Side-chain changes in a nanobody modelled against a Lactobacillaceae acylphosphatase

The starting design was a nanobody (VHH) of 119 residues, modelled with its CDRs and part of its framework against a helix and nearby loops of an acylphosphatase from Lactobacillaceae. All structures and binding outcomes described here were predicted computationally, not measured.

Target sequence: MITNEIIVHGLVQGVGFRFMTKLVADQLHVFGTVENLANGDVRIVAQADSETMTHFLTKIKASPSPSGHVETMQVRELTDVQPLHSFRVTG

Starting nanobody: QVKLEESGGGLVQAGRSLRLSCAASEHNLSRYAMGWFRQAPGKERESVAVIEPGGGSTSYADSVKGRFTISRDNAKKTLYLQMNSLKPEDTAVYYCAANNYKSTLKVSWGQGTQVTVSS

In silico complex, binder last:
Amino acid sequence: MITNEIIVHGLVQGVGFRFMTKLVADQLHVFGTVENLANGDVRIVAQADSETMTHFLTKIKASPSPSGHVETMQVRELTDVQPLHSFRVTG
Amino acid sequence: QVKLEESGGGLVQAGRSLRLSCAASEHNLSRYAMGWFRQAPGKERESVAVIEPGGGSTSYADSVKGRFTISRDNAKKTLYLQMNSLKPEDTAVYYCAANNYKSTLKVSWGQGTQVTVSS
């Protein structure tokens, strides 16, 4: 199990990005959260095995929302994260 | 969990209009992010339109912008998709979906309604 923080920059707010991210996470069995940040970015916390994480990141980079566009993604591994059991939109 | 049921599909000539309805089992649909999705044979399900909770900001796939309008009526517990200027490429099974943000539950889906657009 890997836990990553993903900061997504681009046209990612007000375009259904968080809703579509949850759909992808539920489909792939990724746990974590997604929220809008004040600076216009989206923050995702994702927990999954390595293979699933690669698939998830590929889907996010291609933008799960057809109205959205991902310019950059910054991925950082988190340590000491408790196991998660759901994926939620938190903000 | 919210139960969703789509209706309003059918066979229609290109250039004509249809309105799809999605009846929901719960009040206050403005608490939900909701959307319409479609799946043509042999293709992945794709987002068509999404409406956010609260004030209801909307987003659309490029292929339907200017032709389709998503809306919801809380009093009738119904989500709508007005589809104008239909094209054969709009032929698909259309699904309604909903999620109450901050819920740990998965997104709820309807059973789908077939839309077939003939030349």

Numbering is sequential along each chain and follows no antibody scheme. The nanobody's Ala33, Phe37, Val50, Asn99, Tyr101 and Val107 gathered around Phe19 of the target helix, while its Phe37, Val107 and Trp109 covered target Leu23. CDR2 lay beside the target loop from Gly14 to Gly16, and CDR3 reached target Arg88 and Val89 on a strand. Each round edited the working design, the best-ranked nanobody at that point, and was compared with it.

The first round made V50I and E52D in CDR2, where Val50 rested against target Phe19 and Glu52 formed a salt bridge with target Arg18. The pair was strongly disfavored by the calculation. No reliable complex emerged. The shorter aspartate may have fallen short of the arginine, or isoleucine may have crowded the ring.

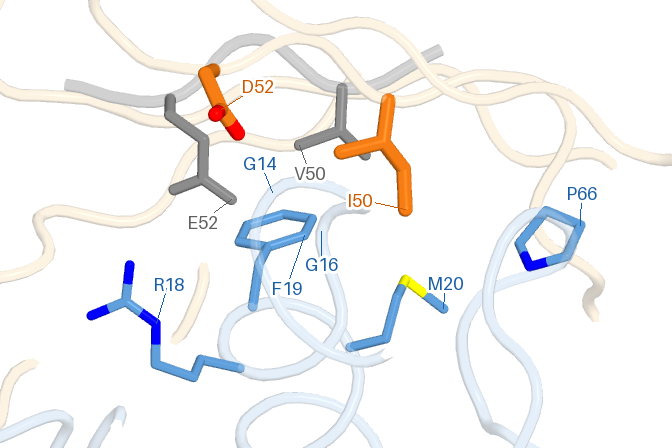
V50I and E52D near target Arg18 and Phe19, with old side chains in gray, new ones in orange and target residues in blue. These views use one predicted model apiece and draw its polar contacts as dashes; the text follows the consensus of the predictions, so the two can differ.

Round two combined S57T and L105D. Ser57 grazed target Gly14, and Leu105 hydrogen-bonded through its backbone to target Lys22. The variant scored about level with the working design and was not kept. Both contacts persisted, although the nanobody's Tyr101 lost touch with target Phe19. A backbone bond can survive a very different side chain, which may explain the tolerance of aspartate.

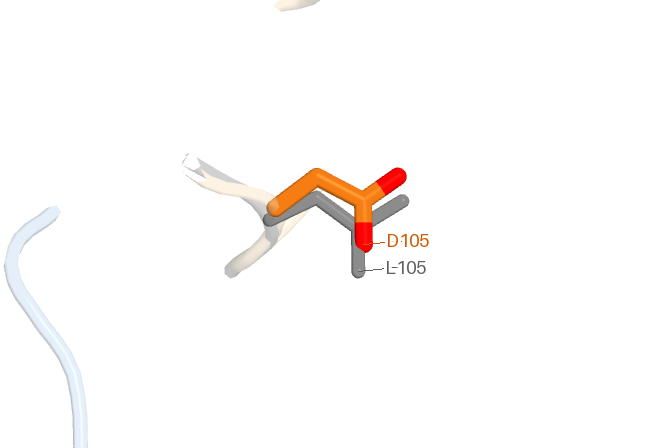
L105D, with no target residue near enough to be drawn.

A33V and S59G came next. Ala33 in CDR1 touched target Phe19, while Ser59 in CDR2 lay against target Val15 and hydrogen-bonded to its backbone. This design ranked far lower and could not be placed with confidence. Glycine has no hydroxyl to offer, and valine may have been too bulky beside the ring.

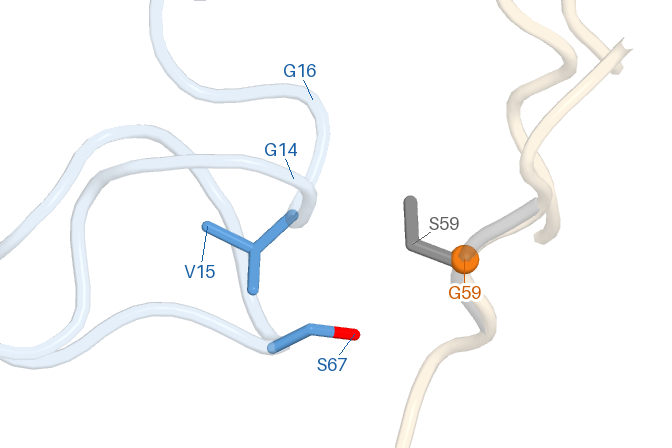
S59G, overlaid on the working design's pose, near target Gly14, Val15, Gly16 and Ser67.

Round four rewrote part of CDR3 with Y101G, K102I and S103P. Tyr101 contacted target Arg18, Phe19 and Val89, Lys102 had no steady partner, and Ser103 brushed target Arg88. The result scored far below the working design, with no dependable pose. Removing a ring that bridged the target's helix and strand was a plausible cause, though proline could also have distorted the loop.

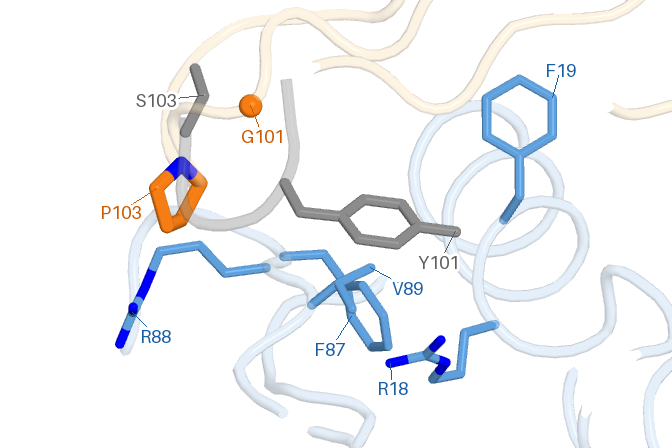
Y101G and S103P, overlaid on the working design's pose, near target Arg18, Phe19, Arg88 and Val89.

In round five, S59W replaced the serine bonded to target Val15, while A98I and S103D changed residues in faint contact with target Phe19 and Arg88, respectively. The calculation heavily disfavored the set and left its placement uncertain. Tryptophan and isoleucine both added considerable bulk, perhaps where there was little room.

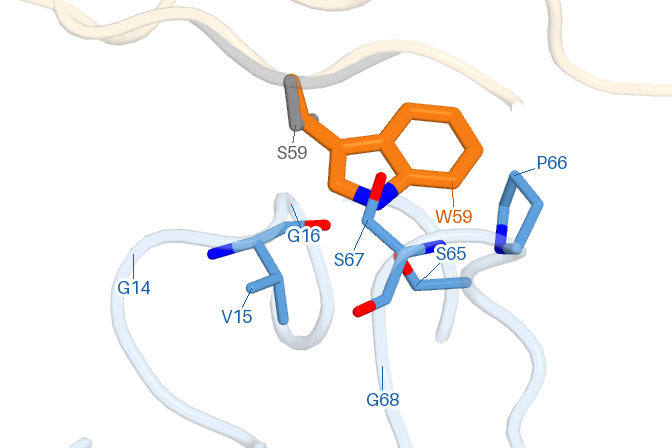
S59W, overlaid on the working design's pose, between target Gly14 to Gly16 and Ser65 to Gly68.

Round six made A33M, N99E and V107S. All the original residues touched target Phe19, with Asn99 also reaching Lys22 and Val107 both Lys22 and Leu23. The variant ranked lower, and it adopted a different pose. Met33 met target Gly16, Phe19 and Met20, and Glu99 lay against Phe19 and formed a salt bridge with Arg18, but Ser107 only skimmed Arg18 and Phe19. The new contacts apparently did not make up for the lost hydrophobic cover on the helix.

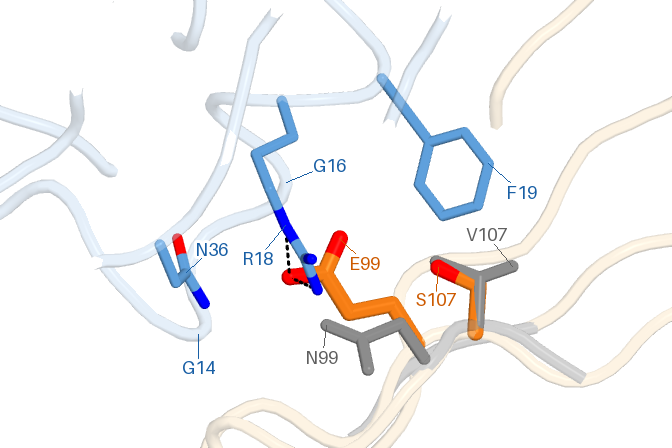
N99E and V107S, with the old binder overlaid on the new pose, near target Gly16, Arg18 and Phe19.

A33G, T58I and S103P followed, altering the alanine against target Phe19 and residues lightly touching target Gly14 and Arg88, respectively. They scored far below the working design and yielded no trustworthy complex. Glycine removed a methyl group from beside the ring and proline restricted CDR3, but their effects could not be separated from that of isoleucine.

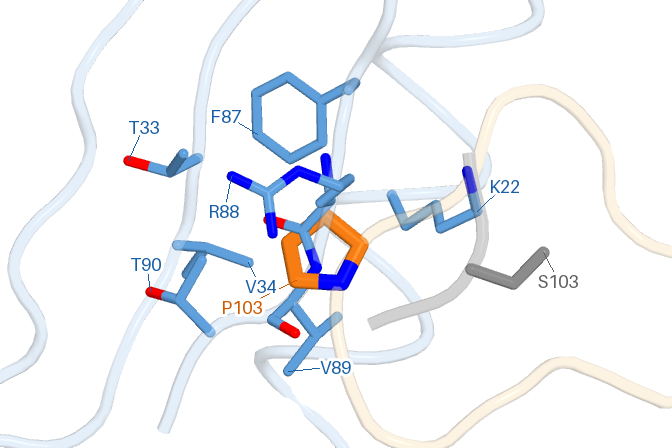
S103P, overlaid on the working design's pose, near target Lys22 and Phe87 to Thr90.

Round eight applied N99Q and Y101W to the CDR3 residues that shared target Phe19, Asn99 also touching Lys22 and Tyr101 touching Arg18 and Val89. The design ranked much lower, and its position on the target was unresolved. Both replacements were larger, so the longer amide or the double ring may have fitted poorly.

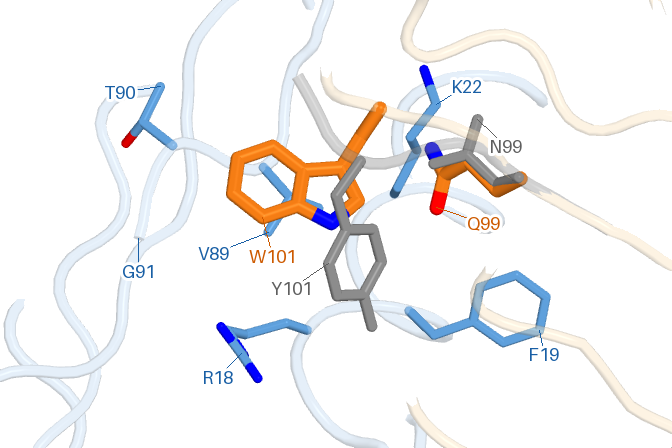
N99Q and Y101W, overlaid on the working design's pose, near target Arg18, Phe19, Lys22 and Val89.

Round nine changed the same residues around target Phe19 with N99H and Y101F. This pair was favored by the calculation and entered the working design. His99 still contacted target Phe19 and Lys22, and Phe101 still contacted Arg18, Phe19 and Val89. With the partners unchanged, the gain may have reflected a better fit, histidine offering a flat ring and phenylalanine having no hydroxyl to bury.

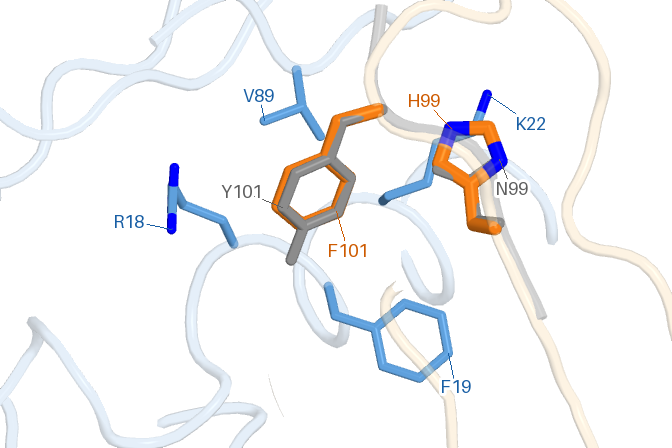
N99H and Y101F near target Arg18, Phe19, Lys22 and Val89.

Round ten introduced E52Q, T104Q and L105Q. Glu52 by now touched target Gly14 and hydrogen-bonded to the Gly16 backbone as well as pairing with Arg18. Thr104 lay against target Arg88, and Leu105 had its backbone bond to Lys22. The variant scored far lower. Both CDR3 glutamines preserved those contacts, whereas Gln52 kept only a faint touch on target Gly16, making the lost charge the likeliest cause.

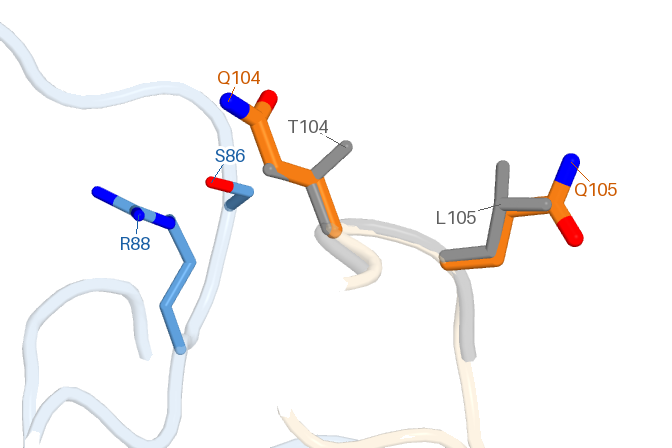
T104Q and L105Q near target Ser86 and Arg88.

The next edits were G55S, S57G and V107I. Gly55 had no steady partner, and Ser57 hydrogen-bonded to the backbone of target Gly14. Val107 covered target Phe19, Lys22 and Leu23 and bonded through its backbone to Asp26. The variant ranked higher and became the working design. Ser55 stayed clear of the target, the hydrogen bonds at 57 and 107 were lost, and Ser59 gained one to target Ser65. Ile107 kept the side-chain contacts of valine and may have filled that space better, though the CDR2 edits could equally have helped.

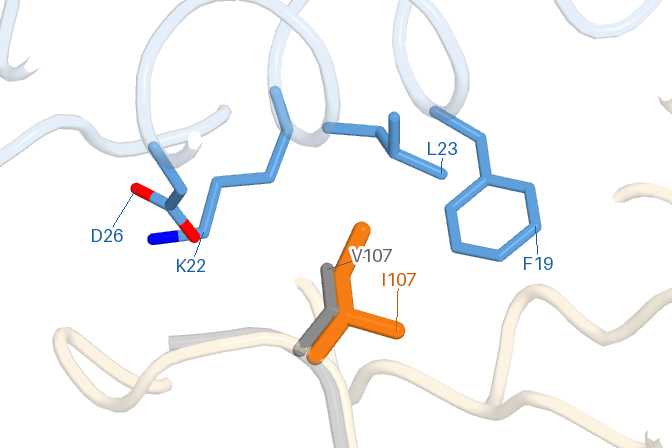
V107I near target Phe19, Lys22, Leu23 and Asp26.

Round twelve made H99M, F101Y and L105E. His99 touched target Phe19 and Lys22, Phe101 spanned Arg18, Phe19 and Val89, and Leu105 was backbone-bonded to Lys22. The combination was strongly disfavored. Met99 retained its partners, but Tyr101 lost target Phe19 and Glu105 had no steady contact, suggesting that CDR3 sat less closely on the helix.

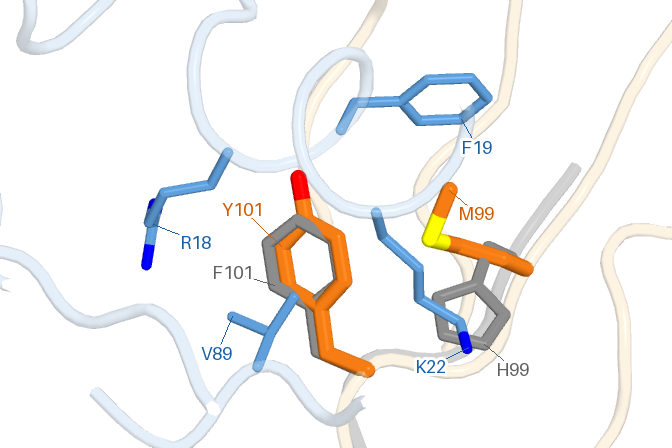
H99M and F101Y near target Arg18, Phe19, Lys22 and Val89.

G57Q, A98V and L105Y were then tried together. Gly57 and Ala98 only grazed target Gly14 and Phe19, respectively, and Leu105 made its backbone bond to Lys22. The design ranked far below the working design, without a credible pose. Every edit added bulk, and a branched residue at 98 had also accompanied the loss in round five, so that position may have had little space.

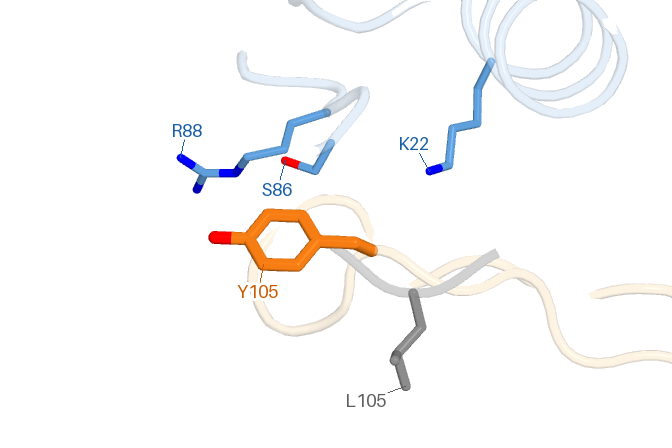
L105Y near target Lys22, Ser86 and Arg88.

Round fourteen paired L105E with K106P, changing the leucine bonded to target Lys22 and the lysine resting against target Asp26. The ranking was essentially unchanged, and the working design stood. Glu105 only brushed Lys22 and Pro106 had no steady partner, so these peripheral contacts seemed to contribute little.

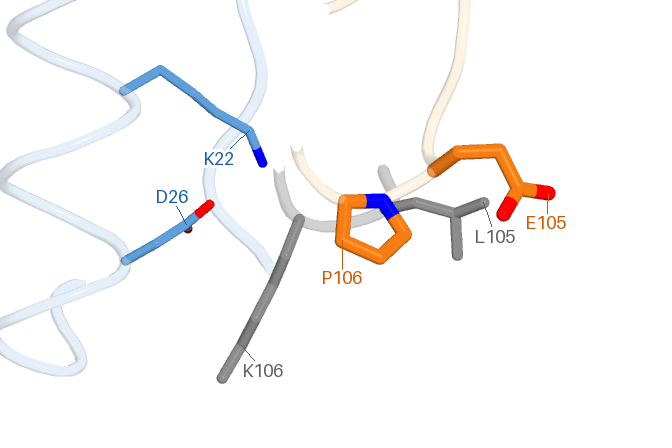
L105E and K106P near target Lys22 and Asp26.

In round fifteen, F101W and I107L altered residues that shared target Phe19, Phe101 also touching Arg18 and Val89, and Ile107 touching Lys22 and Leu23. The pair scored far lower and gave no reliable arrangement. As in round eight, tryptophan may have been too large, although leucine's different branching could also have spoiled the fit.

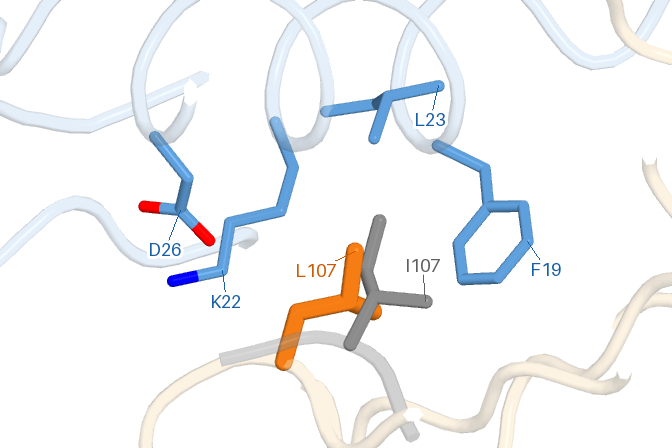
I107L near target Phe19, Lys22, Leu23 and Asp26.

Round sixteen brought R31Y, T104N and L105E. Arg31 in CDR1 had no steady partner, Thr104 touched target Ser86 and Arg88, and Leu105 was backbone-bonded to Lys22. The calculation favored this variant, and all its edits were carried forward. Tyr31 remained off the target, Asn104 touched only Arg88, and Glu105 kept the backbone bond. These contacts did not explain the gain, and glutamate at 105 had already appeared in both a much poorer and an equally ranked design.

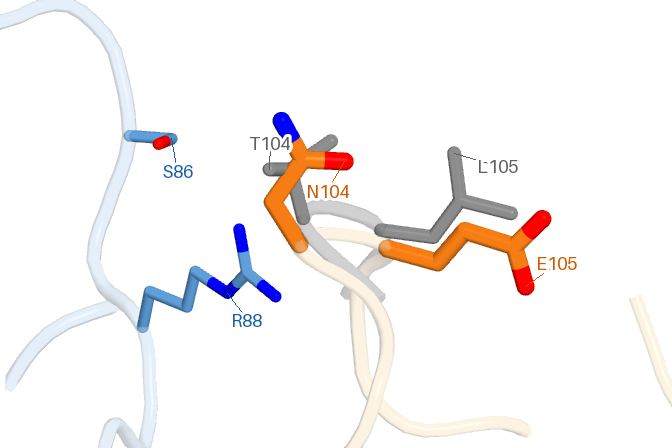
T104N and L105E near target Ser86 and Arg88.

V50L and E52G next changed the valine against target Phe19 and the glutamate that engaged target Gly14, Gly16 and Arg18. The variant ranked much lower. Leu50 reached target Gly16 and Met20 as well as Phe19, but Gly52 had no steady contact, and Glu105 lost its bond to target Lys22. Wider hydrophobic contact apparently could not replace the carboxylate.

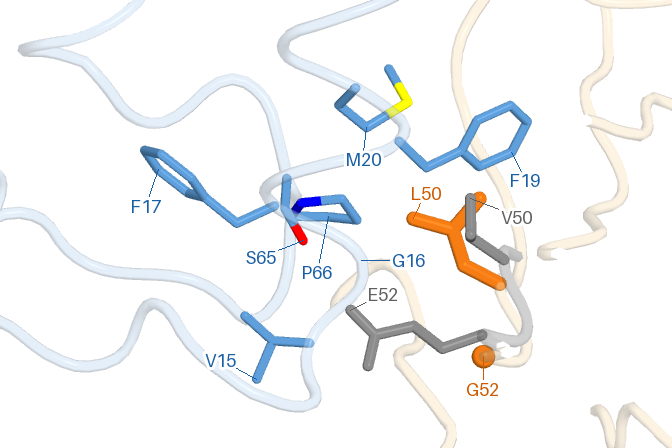
V50L and E52G near target Gly16, Phe19 and Met20.

Round eighteen restored starting residues with G57S, H99N and F101Y. Gly57 skimmed target Gly14, His99 touched Phe19 and Lys22, and Phe101 touched Arg18, Phe19 and Val89. The reversion scored far below the working design. Ser57 and Asn99 kept the same partners, and Asn104 gained a hydrogen bond to target Arg88, but Tyr101 held only Val89 and Glu52 lost Gly14 and Gly16. As in round twelve, the hydroxyl may have drawn the ring away from the helix.

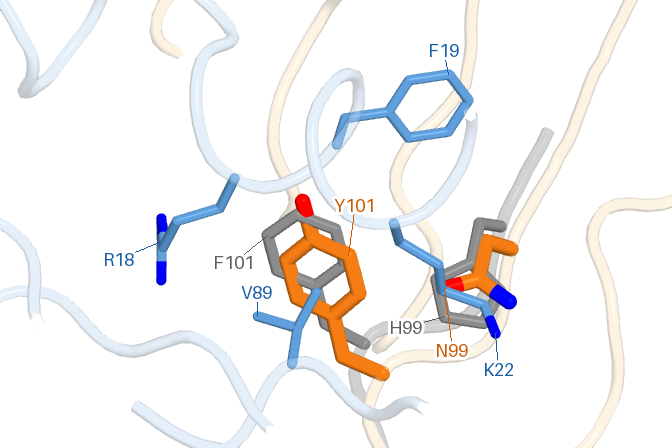
H99N and F101Y near target Arg18, Phe19, Lys22 and Val89.

Round nineteen combined E52Q, N104D and I107F. Glu52 engaged target Gly14, Gly16 and Arg18, Asn104 lay against Arg88, and Ile107 covered Phe19, Lys22 and Leu23. The set was heavily disfavored, and no convincing complex was obtained. Glutamine again removed the charge facing Arg18, and phenylalanine may have been too bulky against the helix.

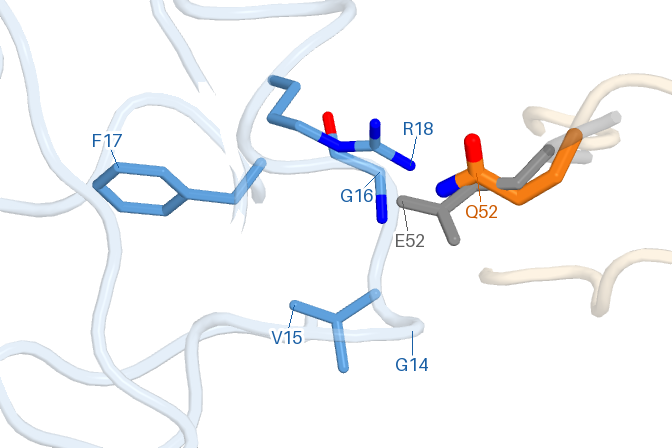
E52Q near target Gly14 to Arg18.

The best design overall was that of round sixteen, carrying R31Y, G55S, S57G, N99H, Y101F, T104N, L105E and V107I. It ranked far above the starting nanobody, and its interface was predicted with confidence.

Final nanobody: QVKLEESGGGLVQAGRSLRLSCAASEHNLSYYAMGWFRQAPGKERESVAVIEPGSGGTSYADSVKGRFTISRDNAKKTLYLQMNSLKPEDTAVYYCAAHNFKSNEKISWGQGTQVTVSS

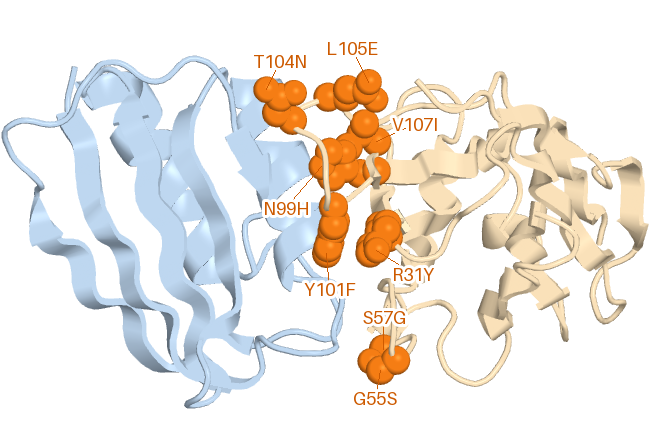
The whole final complex, with the target in pale blue, the nanobody in pale orange and side chains that differ from the start as orange spheres.

The predictions favored close, largely hydrophobic cover of target Phe19 and neighboring Met20 and Leu23. The nanobody supplied it with small Ala33, compact Val50, the rings of His99 and Phe101, branched Ile107, and the unedited framework residues Phe37 and Trp109. Beside this patch they favored glutamate at 52, reaching target Arg18 and the Gly16 backbone, and serine at 59, which finally hydrogen-bonded to target Val15, Ser65 and Ser67. Positions 105 and 106, facing target Lys22 and Asp26, appeared more permissive.

The calculations argued against shortening or neutralizing Glu52, replacing Ala33 or Ser59, enlarging Ala98, and placing glycine or tryptophan at 101, where phenylalanine also appeared preferable to tyrosine. Serine, leucine and phenylalanine at 107 occurred only in lower-ranked designs. Because every round combined edits, these preferences remain inferences, but together they favored side chains closely matched to the space around target Phe19, with a negative charge held against target Arg18.